# Minibinder design against a Roseobacteraceae cyclic nucleotide-binding domain-containing protein

Target sequence, possibly a single domain of the protein: MPNDSFKDFATSLYSPAERIEEIIPDDLTDLAHVTRALNVSVAGTVRVITAGGDESDVFIAAGVPFPLRVTRVLATGTSATGIRGLY

Starting minibinder, 91 residues: MDEEILKTMVRRLLALAKRLVTTSTPSTSSPSPSGPTGTTTTGKEELAELFKGQAESYAKNAKNMDDEDLEWAAEMLEMMEEYLEELLEEE

The site centered on a hydrophobic strand and loop of the target, Val58 to Pro67, bordered by its charged Arg36, Asp54 and Arg69. Binder helix 2 lay against the strand and loop, while helix 3 covered target Pro67 and reached target Arg36.

Effects on binding were judged computationally, so structures and outcomes alike were predicted, not measured. Each design was made from the best design so far and compared with it. Substitutions always refer to the binder.

## Helices 2 and 3 along the target's strand and loop

The first design, Gly53→Trp, Gln54→Tyr and Trp72→Gly, ranked far worse than the start. On helix 2, Gln54 had hydrogen-bonded to the backbone of target Ala61, Val64 and Pro65, and on helix 3, Trp72 had covered a broad patch around target Pro67. The variant could not be placed reliably, so its new contacts were unknown.

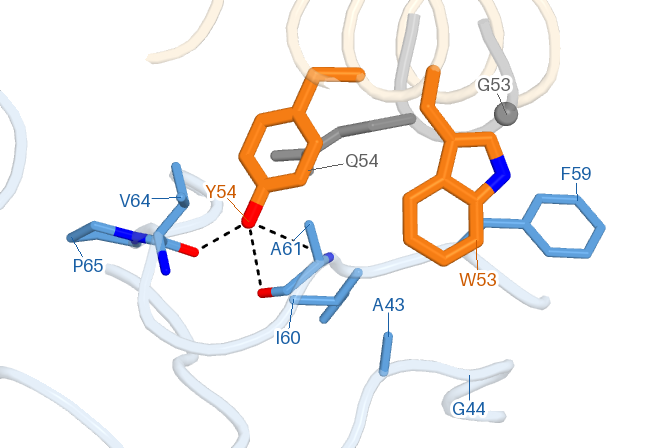
Gln54→Tyr and Gly53→Trp near target Phe59 and Val64, with old side chains gray, new ones orange and target residues blue. The close-ups each come from a single predicted structure, whose polar contacts are dashed; the text follows the consensus of the predictions, so the two can differ.

Tyr58→Gln with Met65→Ile was strongly disfavored by the calculation. Both original residues had rested on target Phe66, and Tyr58 of helix 2 had also bonded to the backbone of target Pro65. No dependable complex emerged, perhaps because glutamine can donate a hydrogen bond but offers no ring for packing.

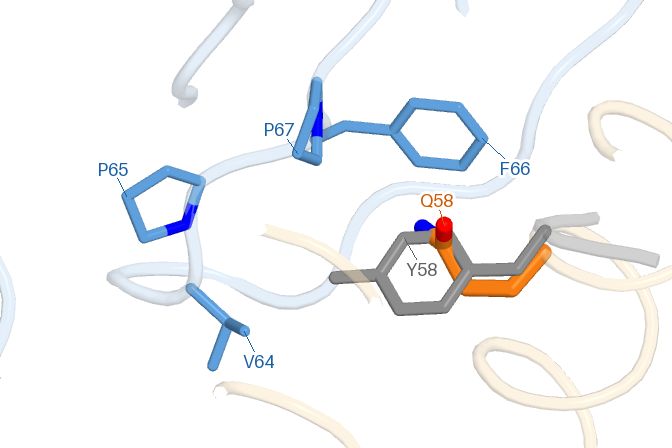
Tyr58→Gln overlaid on the earlier pose, beside target Pro65 and Phe66.

Tyr58→Asp with Asp69→Tyr scored far below the start. The pair put a charge where a ring had met target Phe66 and Pro67, and removed a helix 3 acid near target Arg36 and Arg69. Either could explain why the binder's position became uncertain.

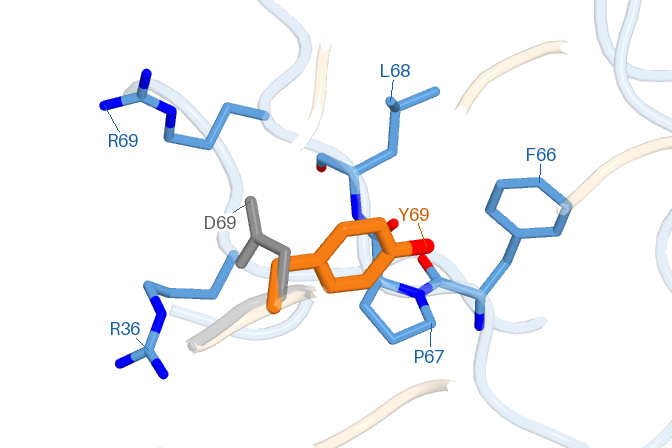
Asp69→Tyr overlaid on the earlier pose, near target Arg36 and Arg69.

Leu50→Tyr, Asn64→Gln and Glu68→Lys were together predicted to impair binding severely. Binder Glu68 had formed a salt bridge with target Arg36, which lysine would be expected to repel. Without a trustworthy model, the part played by the two helix 2 substitutions stayed unclear.

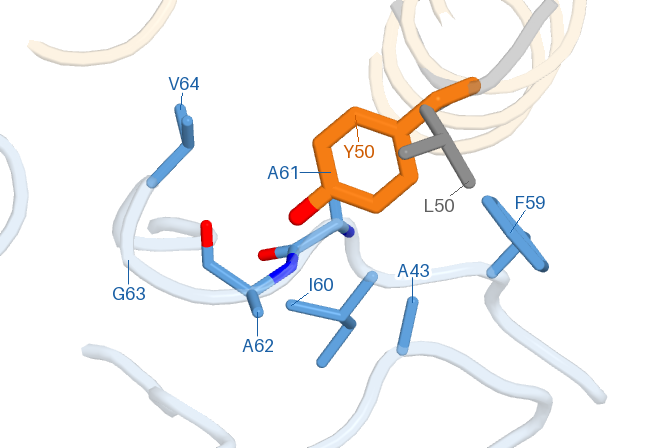
Leu50→Tyr overlaid on the earlier pose, near target Phe59 and Ala61.

On helix 3, Asp69→Ser with Met76→Tyr ranked far worse. Flexible Met76 had fitted against target Tyr14 and Val64, where a rigid ring may have been too bulky, although no reliable pose was available to confirm this.

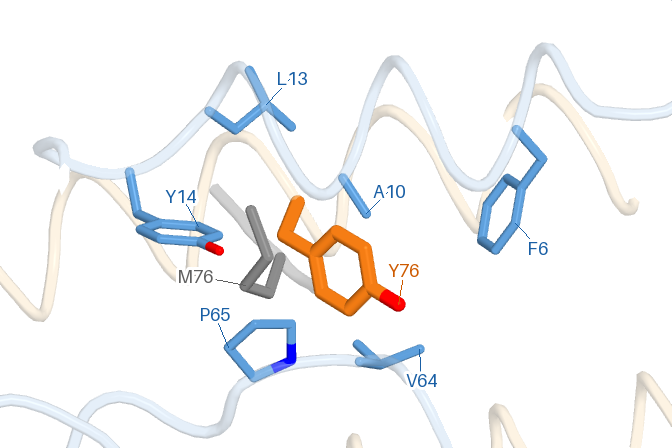
Met76→Tyr near target Tyr14, Val64 and Pro65.

The design with Leu50→Met, Asn61→Trp and Ala73→Met scored below the start. Binder Trp61 exchanged a hydrogen bond to target Ser56 for broad packing that reached target Val58, Phe66 and Leu68. Position 50 shifted from target Phe59 to Ala43, and binder Met73 added target Phe66. However, binder Gln54 and Ser57 lost some packing, suggesting that the added bulk unseated helix 2.

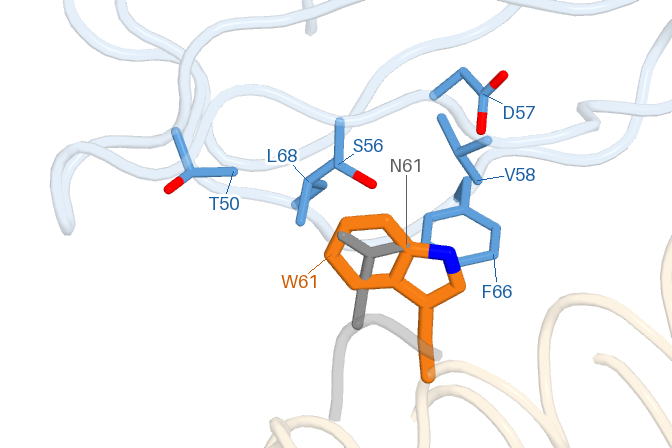
Asn61→Trp among target Ser56, Val58, Phe66 and Leu68.

Leu50→Lys with Gln54→Arg was heavily disfavored by the calculation and gave no credible placement. Leucine had lain on target Phe59, and glutamine had bonded to the loop backbone. Long, positive side chains probably suited this largely nonpolar patch poorly.

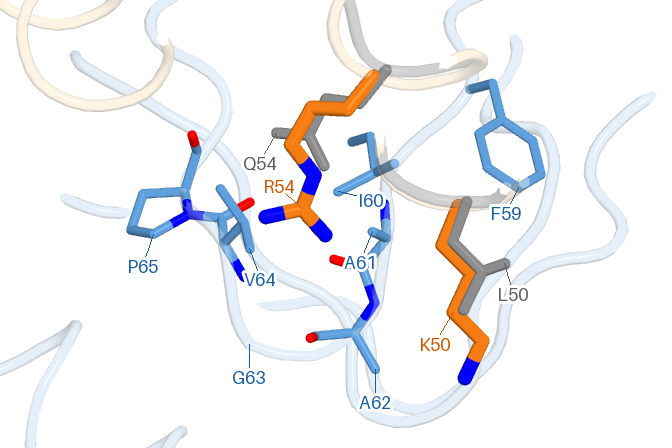
Gln54→Arg and Leu50→Lys overlaid on the earlier pose, near target Phe59 and Val64.

Asp69→Ser with Trp72→Met ranked about level with the start and was not kept. Binder Ser69 touched target Pro67, while binder Met72 retained target Tyr14 and Pro67 from the tryptophan's wider patch. New packing elsewhere, on target Phe6 and Ala10, may have compensated. Serine's acceptance here pointed to Met76→Tyr as the likelier problem in its earlier pairing.

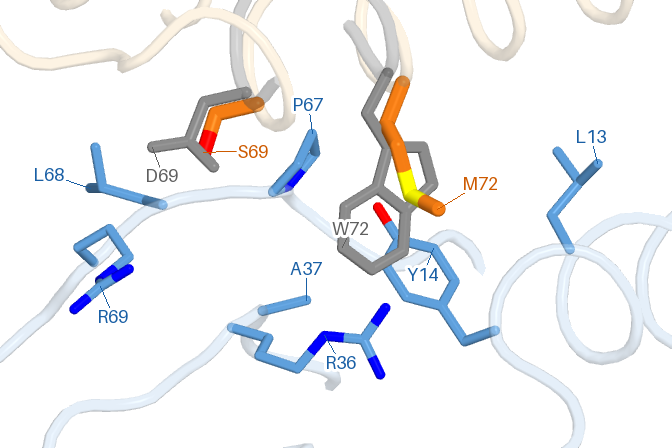
Trp72→Met and Asp69→Ser near target Tyr14, Arg36 and Pro67.

## Helix 2 and the target surface from Thr50 to Phe59

Leu50→Ile, Ser57→Thr and Asn61→Leu scored far below the start. Binder Ser57 had sat close against the target strand, bonding to its backbone at Phe59. Threonine's extra methyl may have crowded that spot, and leucine could not replace the asparagine's hydrogen bond, but the complex was too uncertain to inspect.

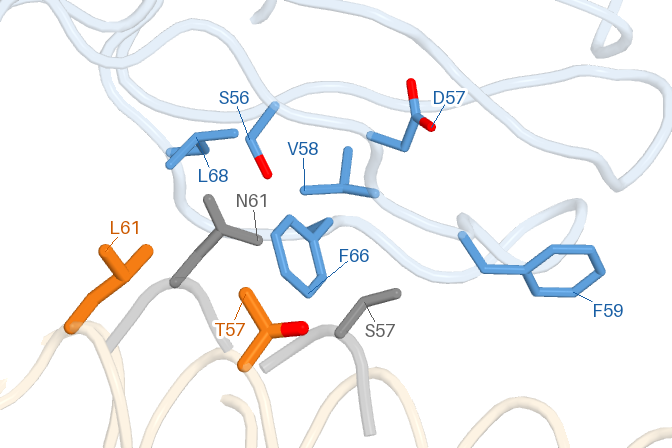
Ser57→Thr and Asn61→Leu along target Ser56 to Phe59.

Asn61→Leu, Lys63→Ala and Asn64→Gln were predicted to impair binding. Binder Leu61 packed against target Val58, Phe66 and Leu68, and binder Gln64 bonded to target Thr50 and Asp54. These gains apparently did not repay the loss of the hydrogen bond to target Ser56 and the lysine's salt bridge to target Asp54.

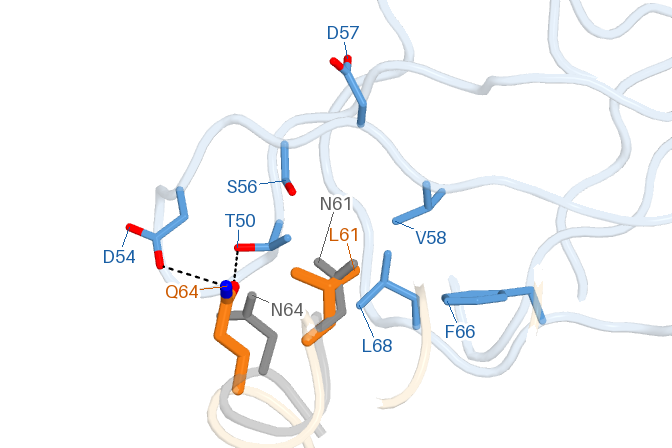
Asn61→Leu and Asn64→Gln near target Thr50, Asp54 and Val58.

Gly53→Lys with Asn64→Leu ranked far better and became the best design so far. Lysine lay against target Phe59, which glycine had only grazed, and leucine extended the packing from target Thr50 to Asp54. Binder Asp66 also gained a salt bridge to target Arg69. Both new residues favor helices more than those they replaced, so a steadier helix 2 may have helped, though neither was tested alone.

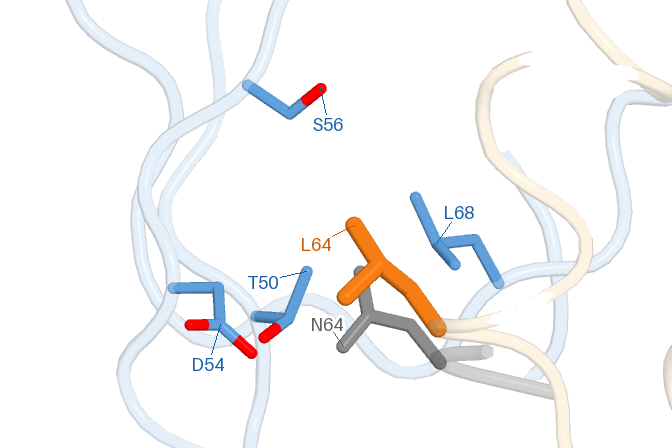
Asn64→Leu beside target Thr50 and Asp54.

Leu50→Ser, Asn61→Glu and Leu64→Asp were strongly disfavored against this new background, leaving the pose unresolved. Binder Asn61 had bonded to target Ser56 and the backbone of target Asp57, while binder Leu64 had touched target Asp54. The new acids were plausibly repelled by those aspartates.

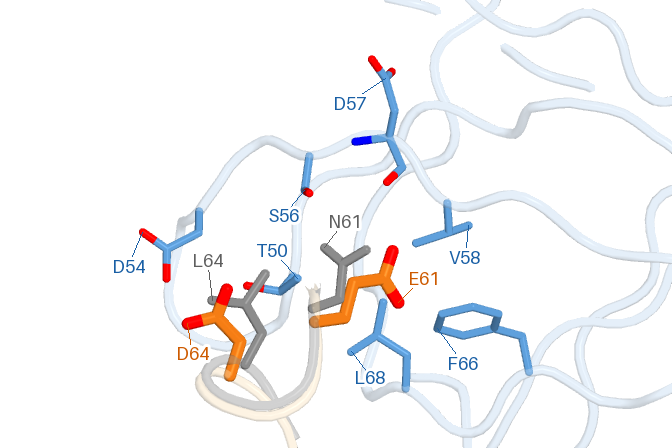
Asn61→Glu and Leu64→Asp overlaid on the earlier pose, near target Asp54 and Asp57.

## The target's Ala61 to Pro67 loop and the periphery

Lys53→Met, Tyr58→Val and Glu75→Ile scored far below the best design so far. Binder Met53 still met target Phe59, and position 75 stayed off the interface. Valine kept target Phe66 but lost target Pro67 and the bond to target Pro65, a bond that binder Gln54 also lost. Removing the tyrosine was therefore the likeliest cause.

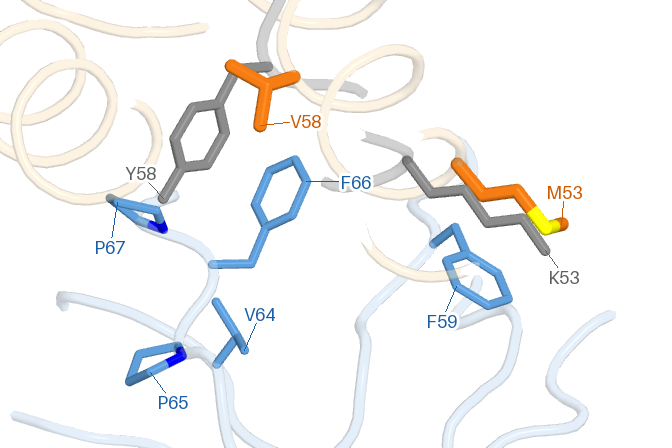
Tyr58→Val and Lys53→Met near target Phe59, Pro65 and Phe66.

Tyr58→Asn, Leu64→Ile and Ala73→Pro were predicted to impair binding greatly, and no reliable arrangement was found. Besides removing the ring again, this design put a helix-breaking proline where binder Ala73 had touched target Pro67.

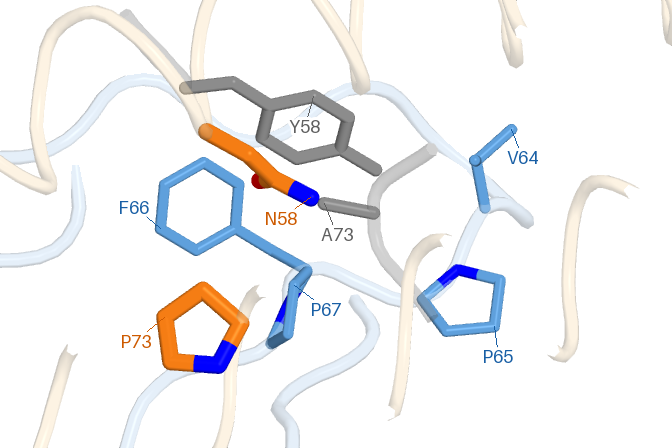
Tyr58→Asn and Ala73→Pro beside target Phe66 and Pro67.

Val10→Arg, Leu50→Asp and Met76→Asn were favored by the calculation, and all three were carried forward with Lys53 and Leu64. Binder Asp50 kept target Phe59 and, along with binder Phe51, gained target Ala61. Binder Asn76 stayed on target Val64 and added a hydrogen bond to the backbone of target Pro65, which methionine's side chain could not donate. Arg10, on helix 1, made no lasting contact, so the other two seemed likelier contributors.

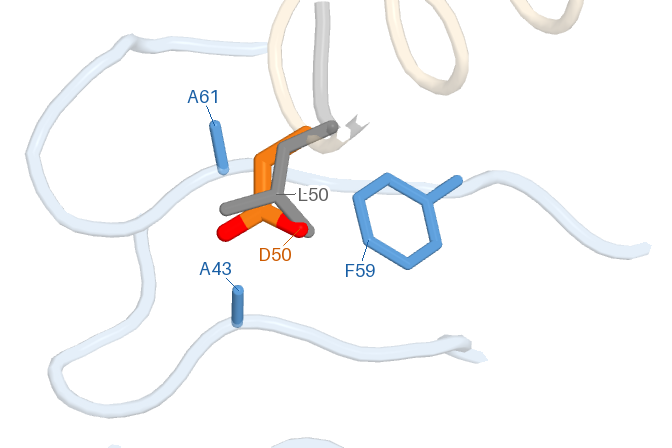
Leu50→Asp near target Ala43, Phe59 and Ala61.

Ser27→Leu, Thr42→Lys and Glu56→Lys left the ranking essentially unchanged and were not retained. The first two lay in a binder loop and the third on helix 2, and none engaged the target steadily before or after.

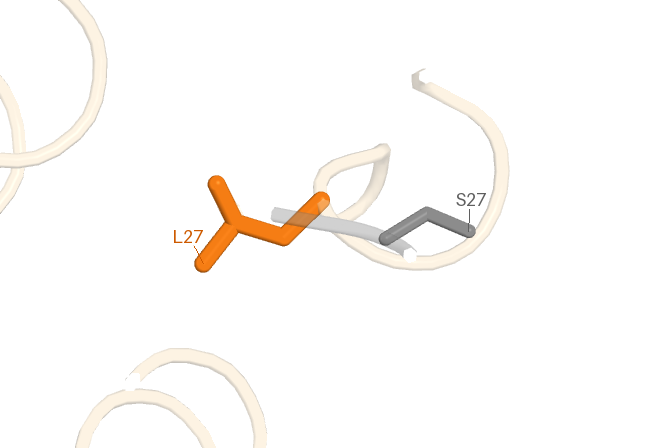
Ser27→Leu, with no target residue close enough to draw.

Tyr58→Thr, Leu64→Pro and Met80→Glu ranked far worse, with no dependable pose. Threonine was probably too short to reach target Pro65, and proline may have distorted the end of helix 2. Binder Met80 had only brushed target Val64.

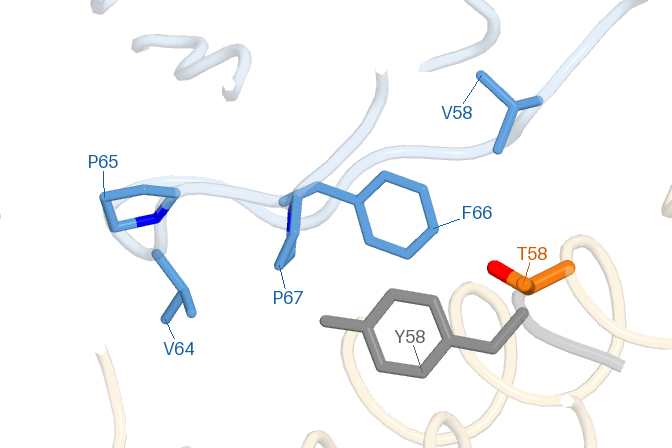
Tyr58→Thr near target Pro65, Phe66 and Pro67.

Gln54→Met, Met79→Lys and Glu82→Ala scored below the best design so far. Binder Met54 packed against target Ile60, Ala61, Val64 and Phe66 but lacked the glutamine's hydrogen bonds to the backbone. Since the two helix 3 positions lay off the interface, those bonds appeared to matter more than extra nonpolar contact.

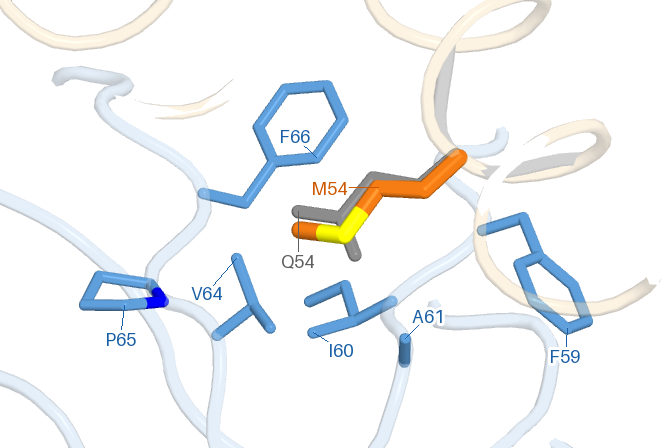
Gln54→Met among target Ile60, Ala61, Val64 and Phe66.

Asp50→Arg, Asp69→Lys and Glu86→Asp were sharply disfavored by the calculation, and the binder could not be positioned with confidence. Binder Asp69 had by now formed salt bridges with target Arg36 and Arg69, so reversing its charge probably brought repulsion. Arginine may also have fitted poorly by target Phe59, whereas binder Glu86 had no steady contact to lose.

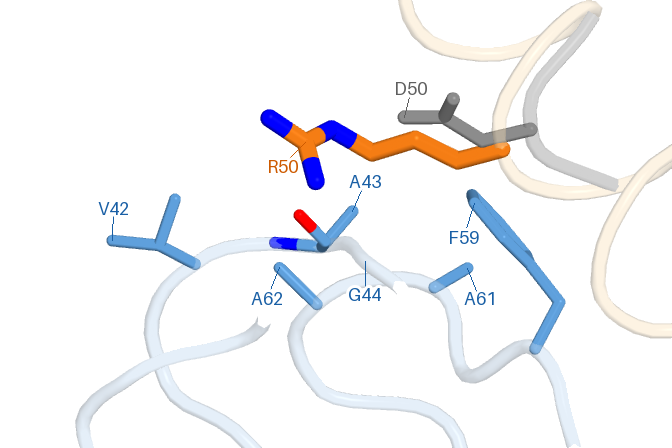
Asp50→Arg overlaid on the earlier pose, near target Phe59 and Ala61.

## The whole interface

The best design overall carried Val10→Arg, Leu50→Asp, Gly53→Lys, Asn64→Leu and Met76→Asn. It ranked far better than the start, and its interface was predicted with confidence.

Final sequence: MDEEILKTMRRRLLALAKRLVTTSTPSTSSPSPSGPTGTTTTGKEELAEDFKKQAESYAKNAKLMDDEDLEWAAENLEMMEEYLEELLEEE

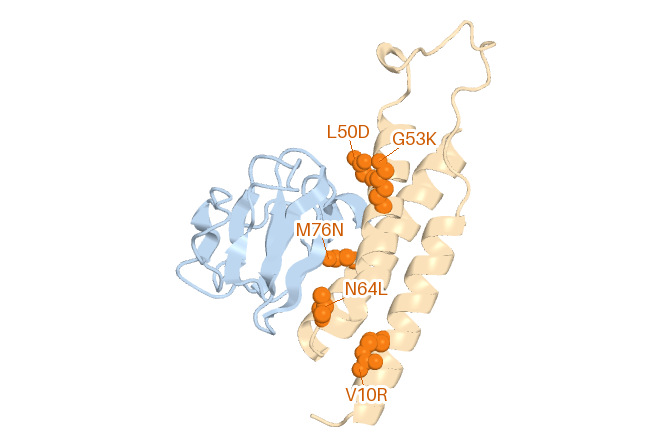
The final complex, with the target pale blue, the binder pale orange and side chains that differ from the start as orange spheres.

The predictions favored a binder that covered the target's hydrophobic strand and loop while hydrogen-bonding to their backbone. On the binder, this meant an amide at Gln54, a small hydroxyl at Ser57, a ring and hydroxyl at Tyr58, and compact amides at Asn61 and Asn76. Binder Asp50 and Lys53 packed against target Phe59, binder Leu64 against target Thr50, and acids at binder positions 66, 68 and 69 faced the target's Arg36 and Arg69. Over target Pro67, binder position 72 accepted tryptophan or methionine next to a small Ala73.

The calculation disfavored designs that replaced binder Gln54, Tyr58 or Asn61, put lysine opposite the target's arginines, added acids near its aspartates, or placed proline in the contacting helices. Because substitutions always came in groups, these preferences for individual positions remained inferences.